Side-chain substitutions in a minibinder against adenosylmethionine decarboxylase

Our target was adenosylmethionine decarboxylase from Emiliania huxleyi.

Target sequence: MAGAVAVLSVISLAPSASRITLNKRSALAAHGSHVVLDFEGFAVEPAAAGRWTLATLEAAAAAHGATVVHSKLVLLGEDGTTPPGFTAAVLLDESHATAHCYSEHGWLAVDVFTCGAQADTLGFADAVRRKVEGYVPGVRCTQHASIDRFLHRELELEDMRATADPTRLKSC

Starting binder sequence: MSYSKEELRELAEEVRKLGSDNMEVIFDLVYVRMLDLWEEYREFVFENGLKFSRESFIKFLLEKA

Backbone model:
Amino acid sequence: MAGAVAVLSVISLAPSASRITLNKRSALAAHGSHVVLDFEGFAVEPAAAGRWTLATLEAAAAAHGATVVHSKLVLLGEDGTTPPGFTAAVLLDESHATAHCYSEHGWLAVDVFTCGAQADTLGFADAVRRKVEGYVPGVRCTQHASIDRFLHRELELEDMRATADPTRLKSC
Amino acid sequence: MSYSKEELRELAEEVRKLGSDNMEVIFDLVYVRMLDLWEEYREFVFENGLKFSRESFIKFLLEKA
Repeated sequence: MAGAVAVLSVISLAPSASRITLNKRSALAAHGSHVVLDFEGFAVEPAAAGRWTLATLEAAAAAHGATVVHSKLVLLGEDGTTPPGFTAAVLLDESHATAHCYSEHGWLAVDVFTCGAQADTLGFADAVRRKVEGYVPGVRCTQHASIDRFLHRELELEDMRATADPTRLKSC
Repeated sequence: MSYSKEELRELAEEVRKLGSDNMEVIFDLVYVRMLDLWEEYREFVFENGLKFSRESFIKFLLEKA
């Protein structure tokens, strides 16, 4: 079932989960995918690492079918009101990707959200993971999770399509 | 960092010879010494309504040269 990943990521595939099988649901792709990555051991100087991180998000987005329309790096803690670190954000024409660094903890939190048939969310996120692991010796990816967005709406639309309008196009 | 016109043209030719449209690969080519160059390229892309791509990066390098 092509959409089985989405079903599996709803681990609460509770009852039956496994068995409701459901598999009309499993075959249908969600409207979008949202991947989160947590890293520990991200021991960096935040200004240089922030610049690298924003560029890495831009390059990975472009390599994986997303169009970057704007981006921003914000260094944190320079005025003493927040802990040091950075936020890097990339706006895509139908979604976004961000990274937030907590320098005192050595944490980097990444989220990648894309939608549309041209974008490869899992490939984009995997590229970011590989790049971060190559950038900081000893860094560890401690969370790598994928969340389907609006799968329930796609199931509702598919039911409507089966009875009404097979030409309706998915939009993000 | 400052780049001579010849260095920029040589880099553009290296990108052409690489033959890859993958911006991760192209970014890896430049990143260690040339993050400032990538940041100028970002502004070039946004100012001109372009996309991050092999073609726009080569265009940027040649126009900067």

Every structure and every effect on binding described here was computed by a model, and none was measured.

We began with E24D, in the binder's second helix, and computed binding stayed about level. E24 had lain against the target's A60 and A63, with a hydrogen bond to H64 and a salt bridge to R130. The shorter aspartate lost both bonds but kept the alanine contacts, touched K131, and formed backbone hydrogen bonds with A60 and K131. These may have offset the losses. The starting design remained the running best.

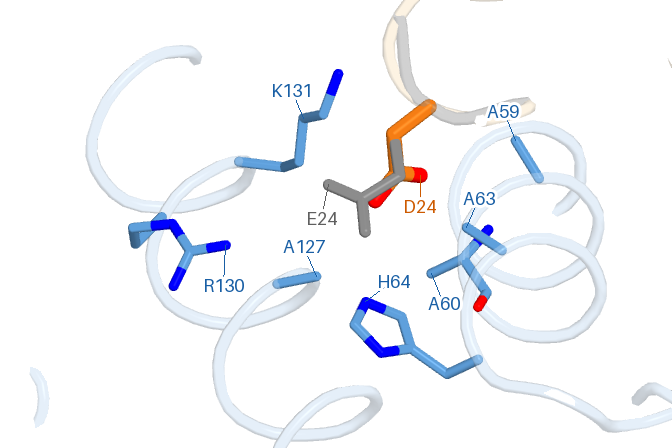
E24D near the target's A60, A63, H64, R130 and K131, with the old side chain gray, the new one orange and target residues blue. Dashes in these pictures mark polar contacts in a single prediction; the discussion ignores those that don't recur across predictions.

With L29F, in the same helix, computed binding went up. Neither leucine nor phenylalanine made a lasting contact with the target, so the interface does not explain the gain, though the larger ring may have helped the binder's own packing. This variant became the running best.

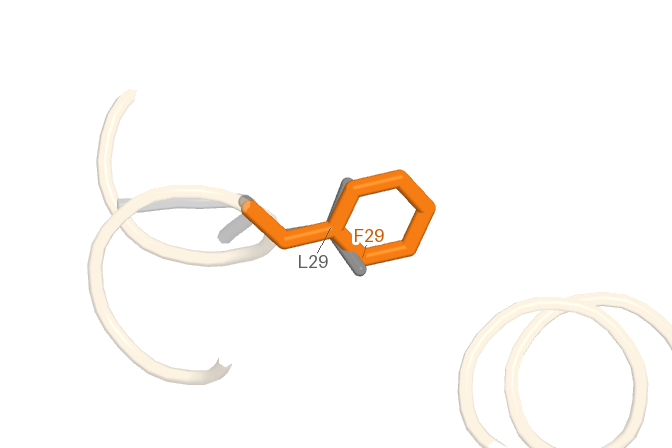
L29F, with no target residue close enough to be drawn.

E24D returned on this new background, and again the predicted effect was neutral. The aspartate gave up the links to the target's A63, H64 and R130, retaining contact with A60 and making a backbone hydrogen bond with K131. Apparently the longer acid's particular bonds were dispensable. E24 stayed.

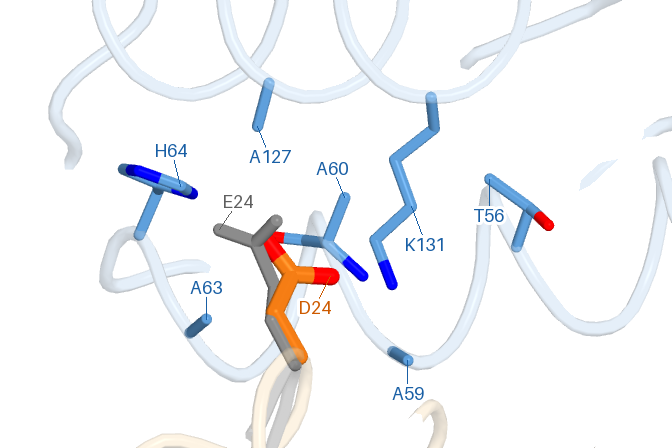
E24D near the target's A60, A63, H64 and K131.

F46E, in the binder's third helix, made the design far less likely to bind, by the model. The phenylalanine had covered the target's V68, V69, H70 and S71, where a loop runs into a strand. Glutamate offered only a hydrogen bond to H70, probably a poor exchange for a broad nonpolar contact, and we kept F46.

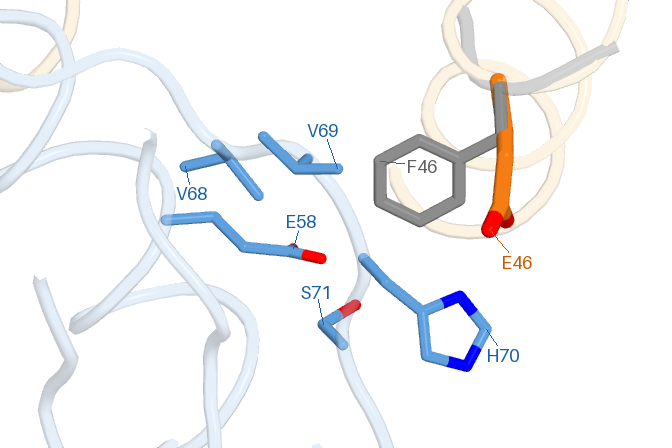
F46E beside the target's V68, V69, H70 and S71.

Next came E39M, also in the third helix, and computed binding fell sharply. E39 had rested against the target's R51 and formed a salt bridge with it. With the uncharged methionine, the model could not place the binder reliably, so we had no new contacts to interpret. Losing the charge pair was a plausible cause, and the variant was dropped.

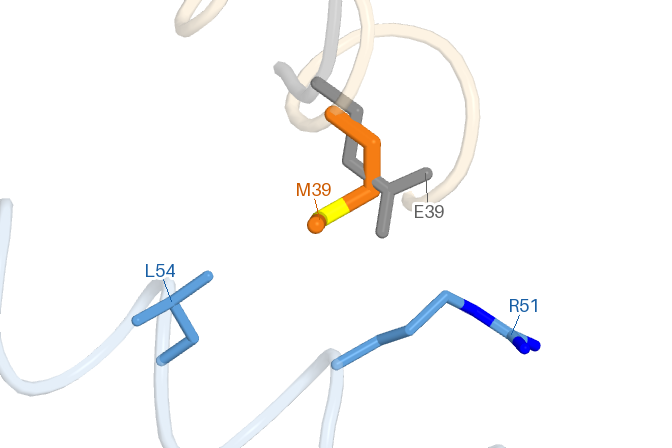
E39M with the target's R51 and L54.

Y31Q, back in the second helix, left computed binding essentially unchanged. The tyrosine had leaned on the target's W52, whereas glutamine hydrogen-bonded to it, and the binder's E24 lost contact with the target's A60. A polar bond seemed able to stand in for the ring's packing, but with nothing gained, Y31 stayed.

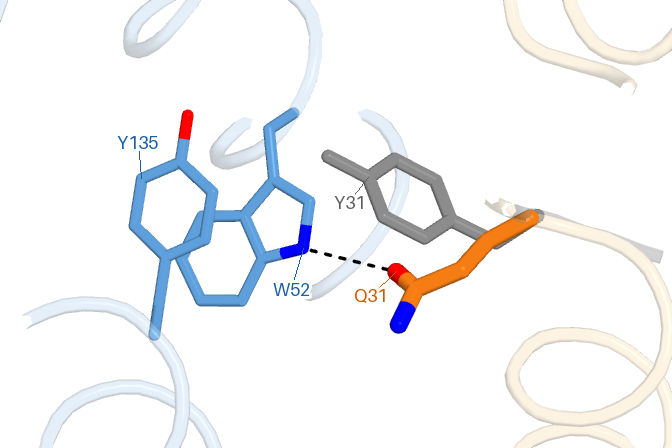
Y31Q near the target's W52 and Y135.

For E39F, the predicted effect was negative. Phenylalanine still lay against the target's R51 but could not form the salt bridge, and the binder's R42 lost its contact with the target's L54. As with methionine, a nonpolar side chain appeared to be no replacement for the acid. We retained E39.

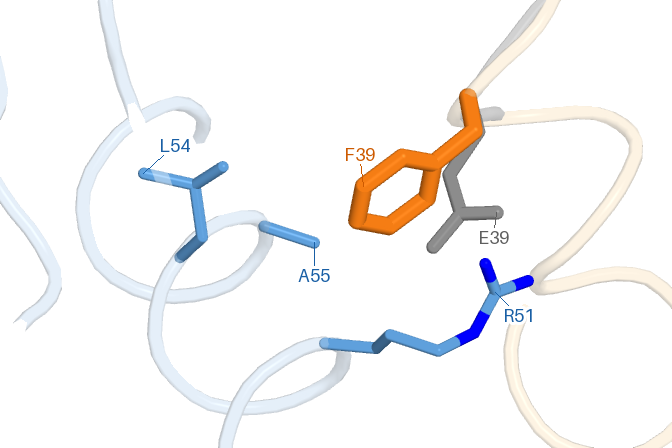
E39F beside the target's R51, L54 and A55.

Computed binding went down steeply with F46Q. Where phenylalanine had spread across the target's V68 through S71, glutamine only grazed H70 and S71. Since this neutral amide fared badly just as glutamate had, the likely problem was the missing ring rather than the added charge. F46 remained in place.

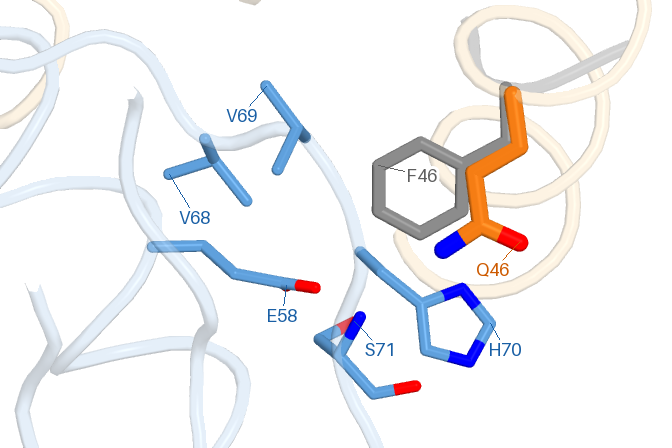
F46Q beside the target's V68, V69, H70 and S71.

Then came Y31F, and the model rated the binder much less likely to bind. Removing only the hydroxyl left a ring that no longer held steady against the target's W52. Tyrosine and glutamine both carry a polar group, which suggests that this position needed one. However, the tyrosine had shown no hydrogen bond to the target, so the contacts did not fully explain the size of the drop. We kept the tyrosine.

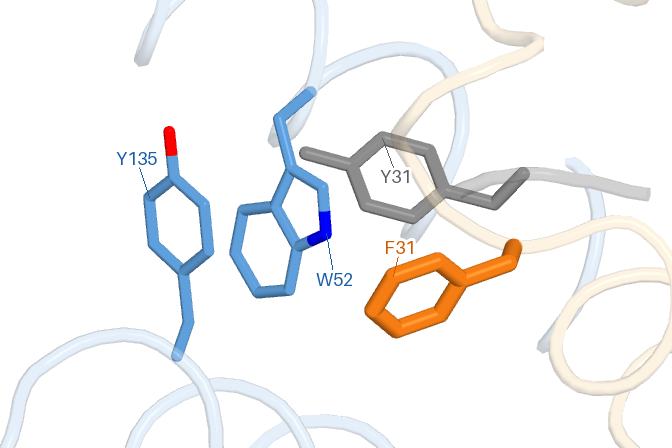
Y31F near the target's W52 and Y135.

E39R lowered computed binding. The substitution put a positive charge where the acid had paired with the target's R51, and the arginine found no stable partner. The binder's D36 also lost its salt bridge to R51, while its F27 picked up the target's T56. Charge repulsion may have contributed, but what methionine, phenylalanine and arginine all lacked was the negative charge. Glutamate stayed.

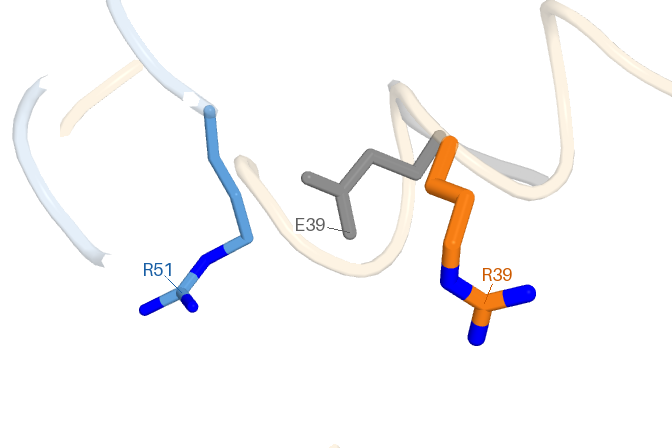
E39R and the target's R51.

The predicted effect of D28N, in the second helix, was negative. Aspartate had formed a salt bridge with the target's K131, and the similarly sized but neutral asparagine made a hydrogen bond instead. The binder's E24 also lost its bond to the target's H64. The lysine seemed to prefer a charged partner, and the running best was unchanged.

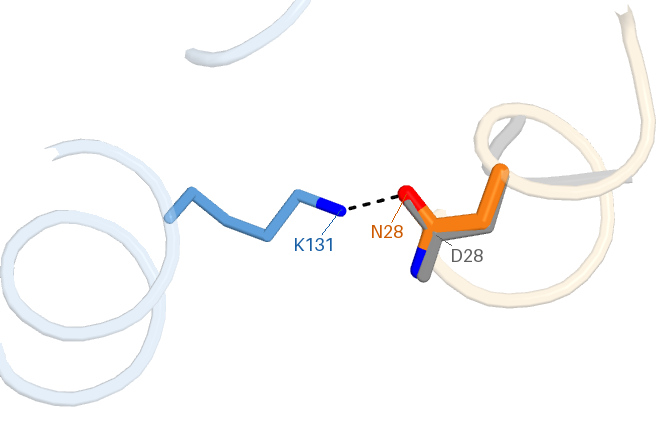
D28N and the target's K131.

At the same position, D28Y sent computed binding far down. The acid that had paired with the target's K131 was gone, and the model found no convincing arrangement of the complex. Both replacements removed the charge, and tyrosine's bulk may have made matters worse. D28 was retained.

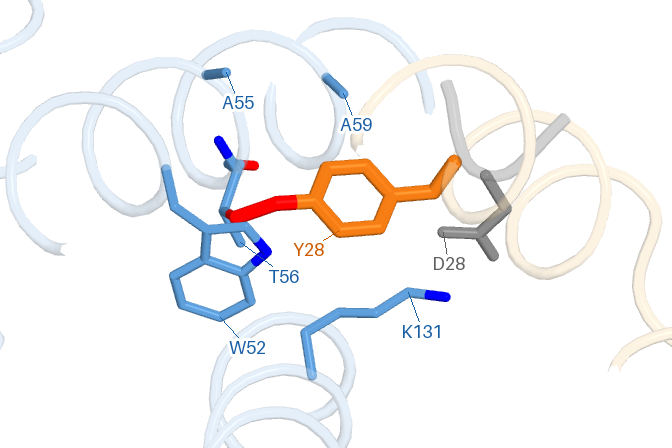
D28Y among the target's W52, A55, T56, A59 and K131.

L35F, at the start of the third helix, made the design more likely to bind, by the model. Leucine had touched only the target's R51, while phenylalanine kept that contact and also reached W52. A flat aromatic ring can lie against both arginine and tryptophan, which probably suited this spot. The variant, carrying L29F as well, became the running best.

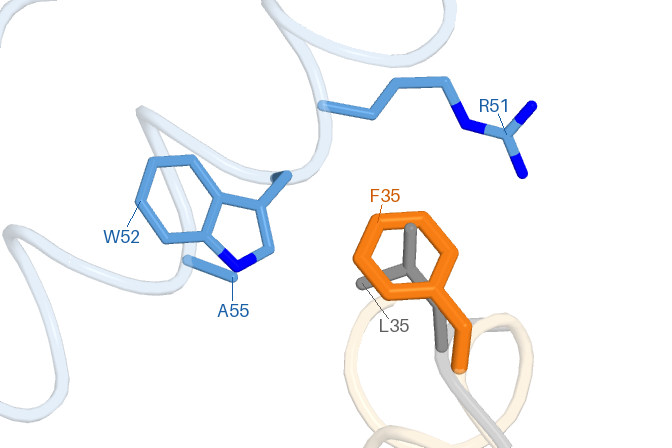
L35F beside the target's R51, W52 and A55.

Computed binding rose with M34D, in the loop just before that helix. Neither methionine nor aspartate was in steady contact with the target, but the binder's F27 now reached the target's W52, and the binder's F35 reached A55. Aspartate often caps the start of a helix, so it may have settled the binder's shape and helped these rings into place. We carried M34D forward into the running best.

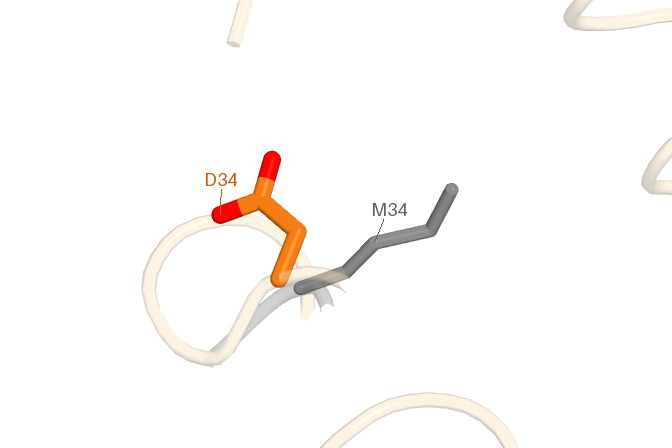
M34D, with no target residue near enough to be shown.

F35W had a negative predicted effect. Phenylalanine had nestled against the target's R51, W52 and A55, but tryptophan left them and touched A48. The binder's F27 traded the target's W52 for T56, its Y31 gained A55, and its E24 lost A60. With leucine reaching less of this patch and tryptophan apparently too large for it, phenylalanine looked the best fit and stayed.

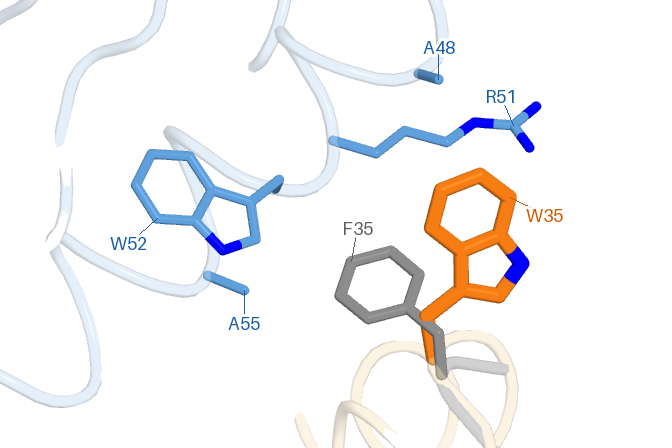
F35W near the target's A48, R51, W52 and A55.

With M23I, in the second helix, computed binding went down. Methionine had lain over the target's A59 and A62, whereas isoleucine sat on A62 and A63. The binder's E24 lost its hydrogen bond to the target's H64, and the binder's F27 again shifted from W52 to T56. The shorter, branched side chain may have nudged the helix out of position, and we kept M23.

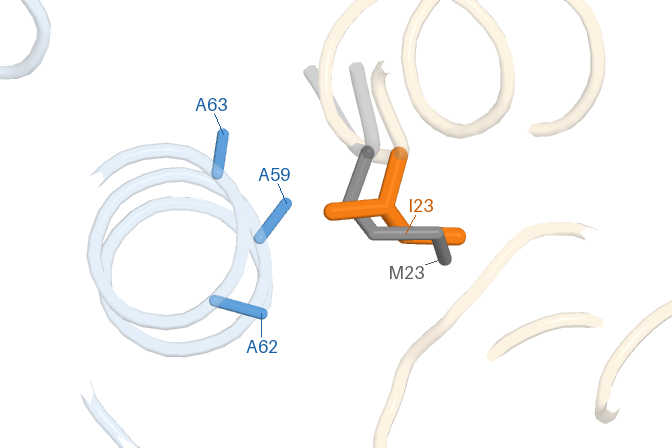
M23I beside the target's A59, A62 and A63.

The best design overall therefore combined L29F, M34D and L35F. By the model, it was far more likely to bind than the starting design, and its interface was predicted with confidence.

Final binder sequence: MSYSKEELRELAEEVRKLGSDNMEVIFDFVYVRDFDLWEEYREFVFENGLKFSRESFIKFLLEKA

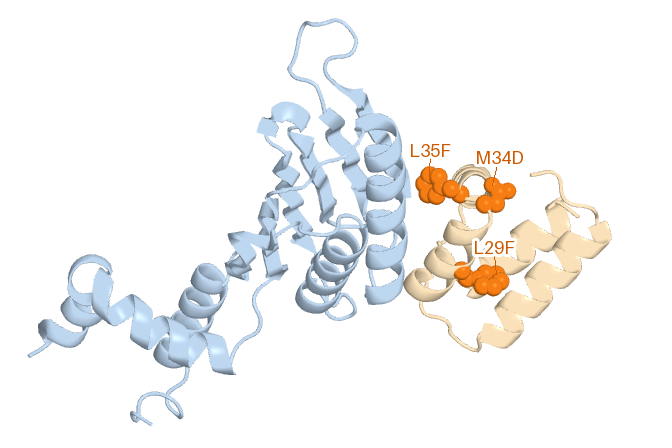
The final complex, with the target pale blue, the binder pale orange and the side chains that differ from the start as orange spheres.

So what did this target want? The predictions favored acids at binder positions 28 and 39, facing the target's K131 and R51. They favored phenylalanine at binder position 46, over the target's V68 through S71, and at 35, against R51, W52 and A55. On the binder, methionine beat isoleucine at 23, either acid served at 24, and tyrosine or glutamine served at 31. Phenylalanine at 29 and aspartate at 34 helped without steady target contact. The binder's F27, D36, W38, R42, K51 and F52 also contributed contacts but were never varied. The predictions argued against removing the charge at binder positions 28 or 39, putting a polar side chain at 46, stripping the polar group from 31, or enlarging 35 to tryptophan.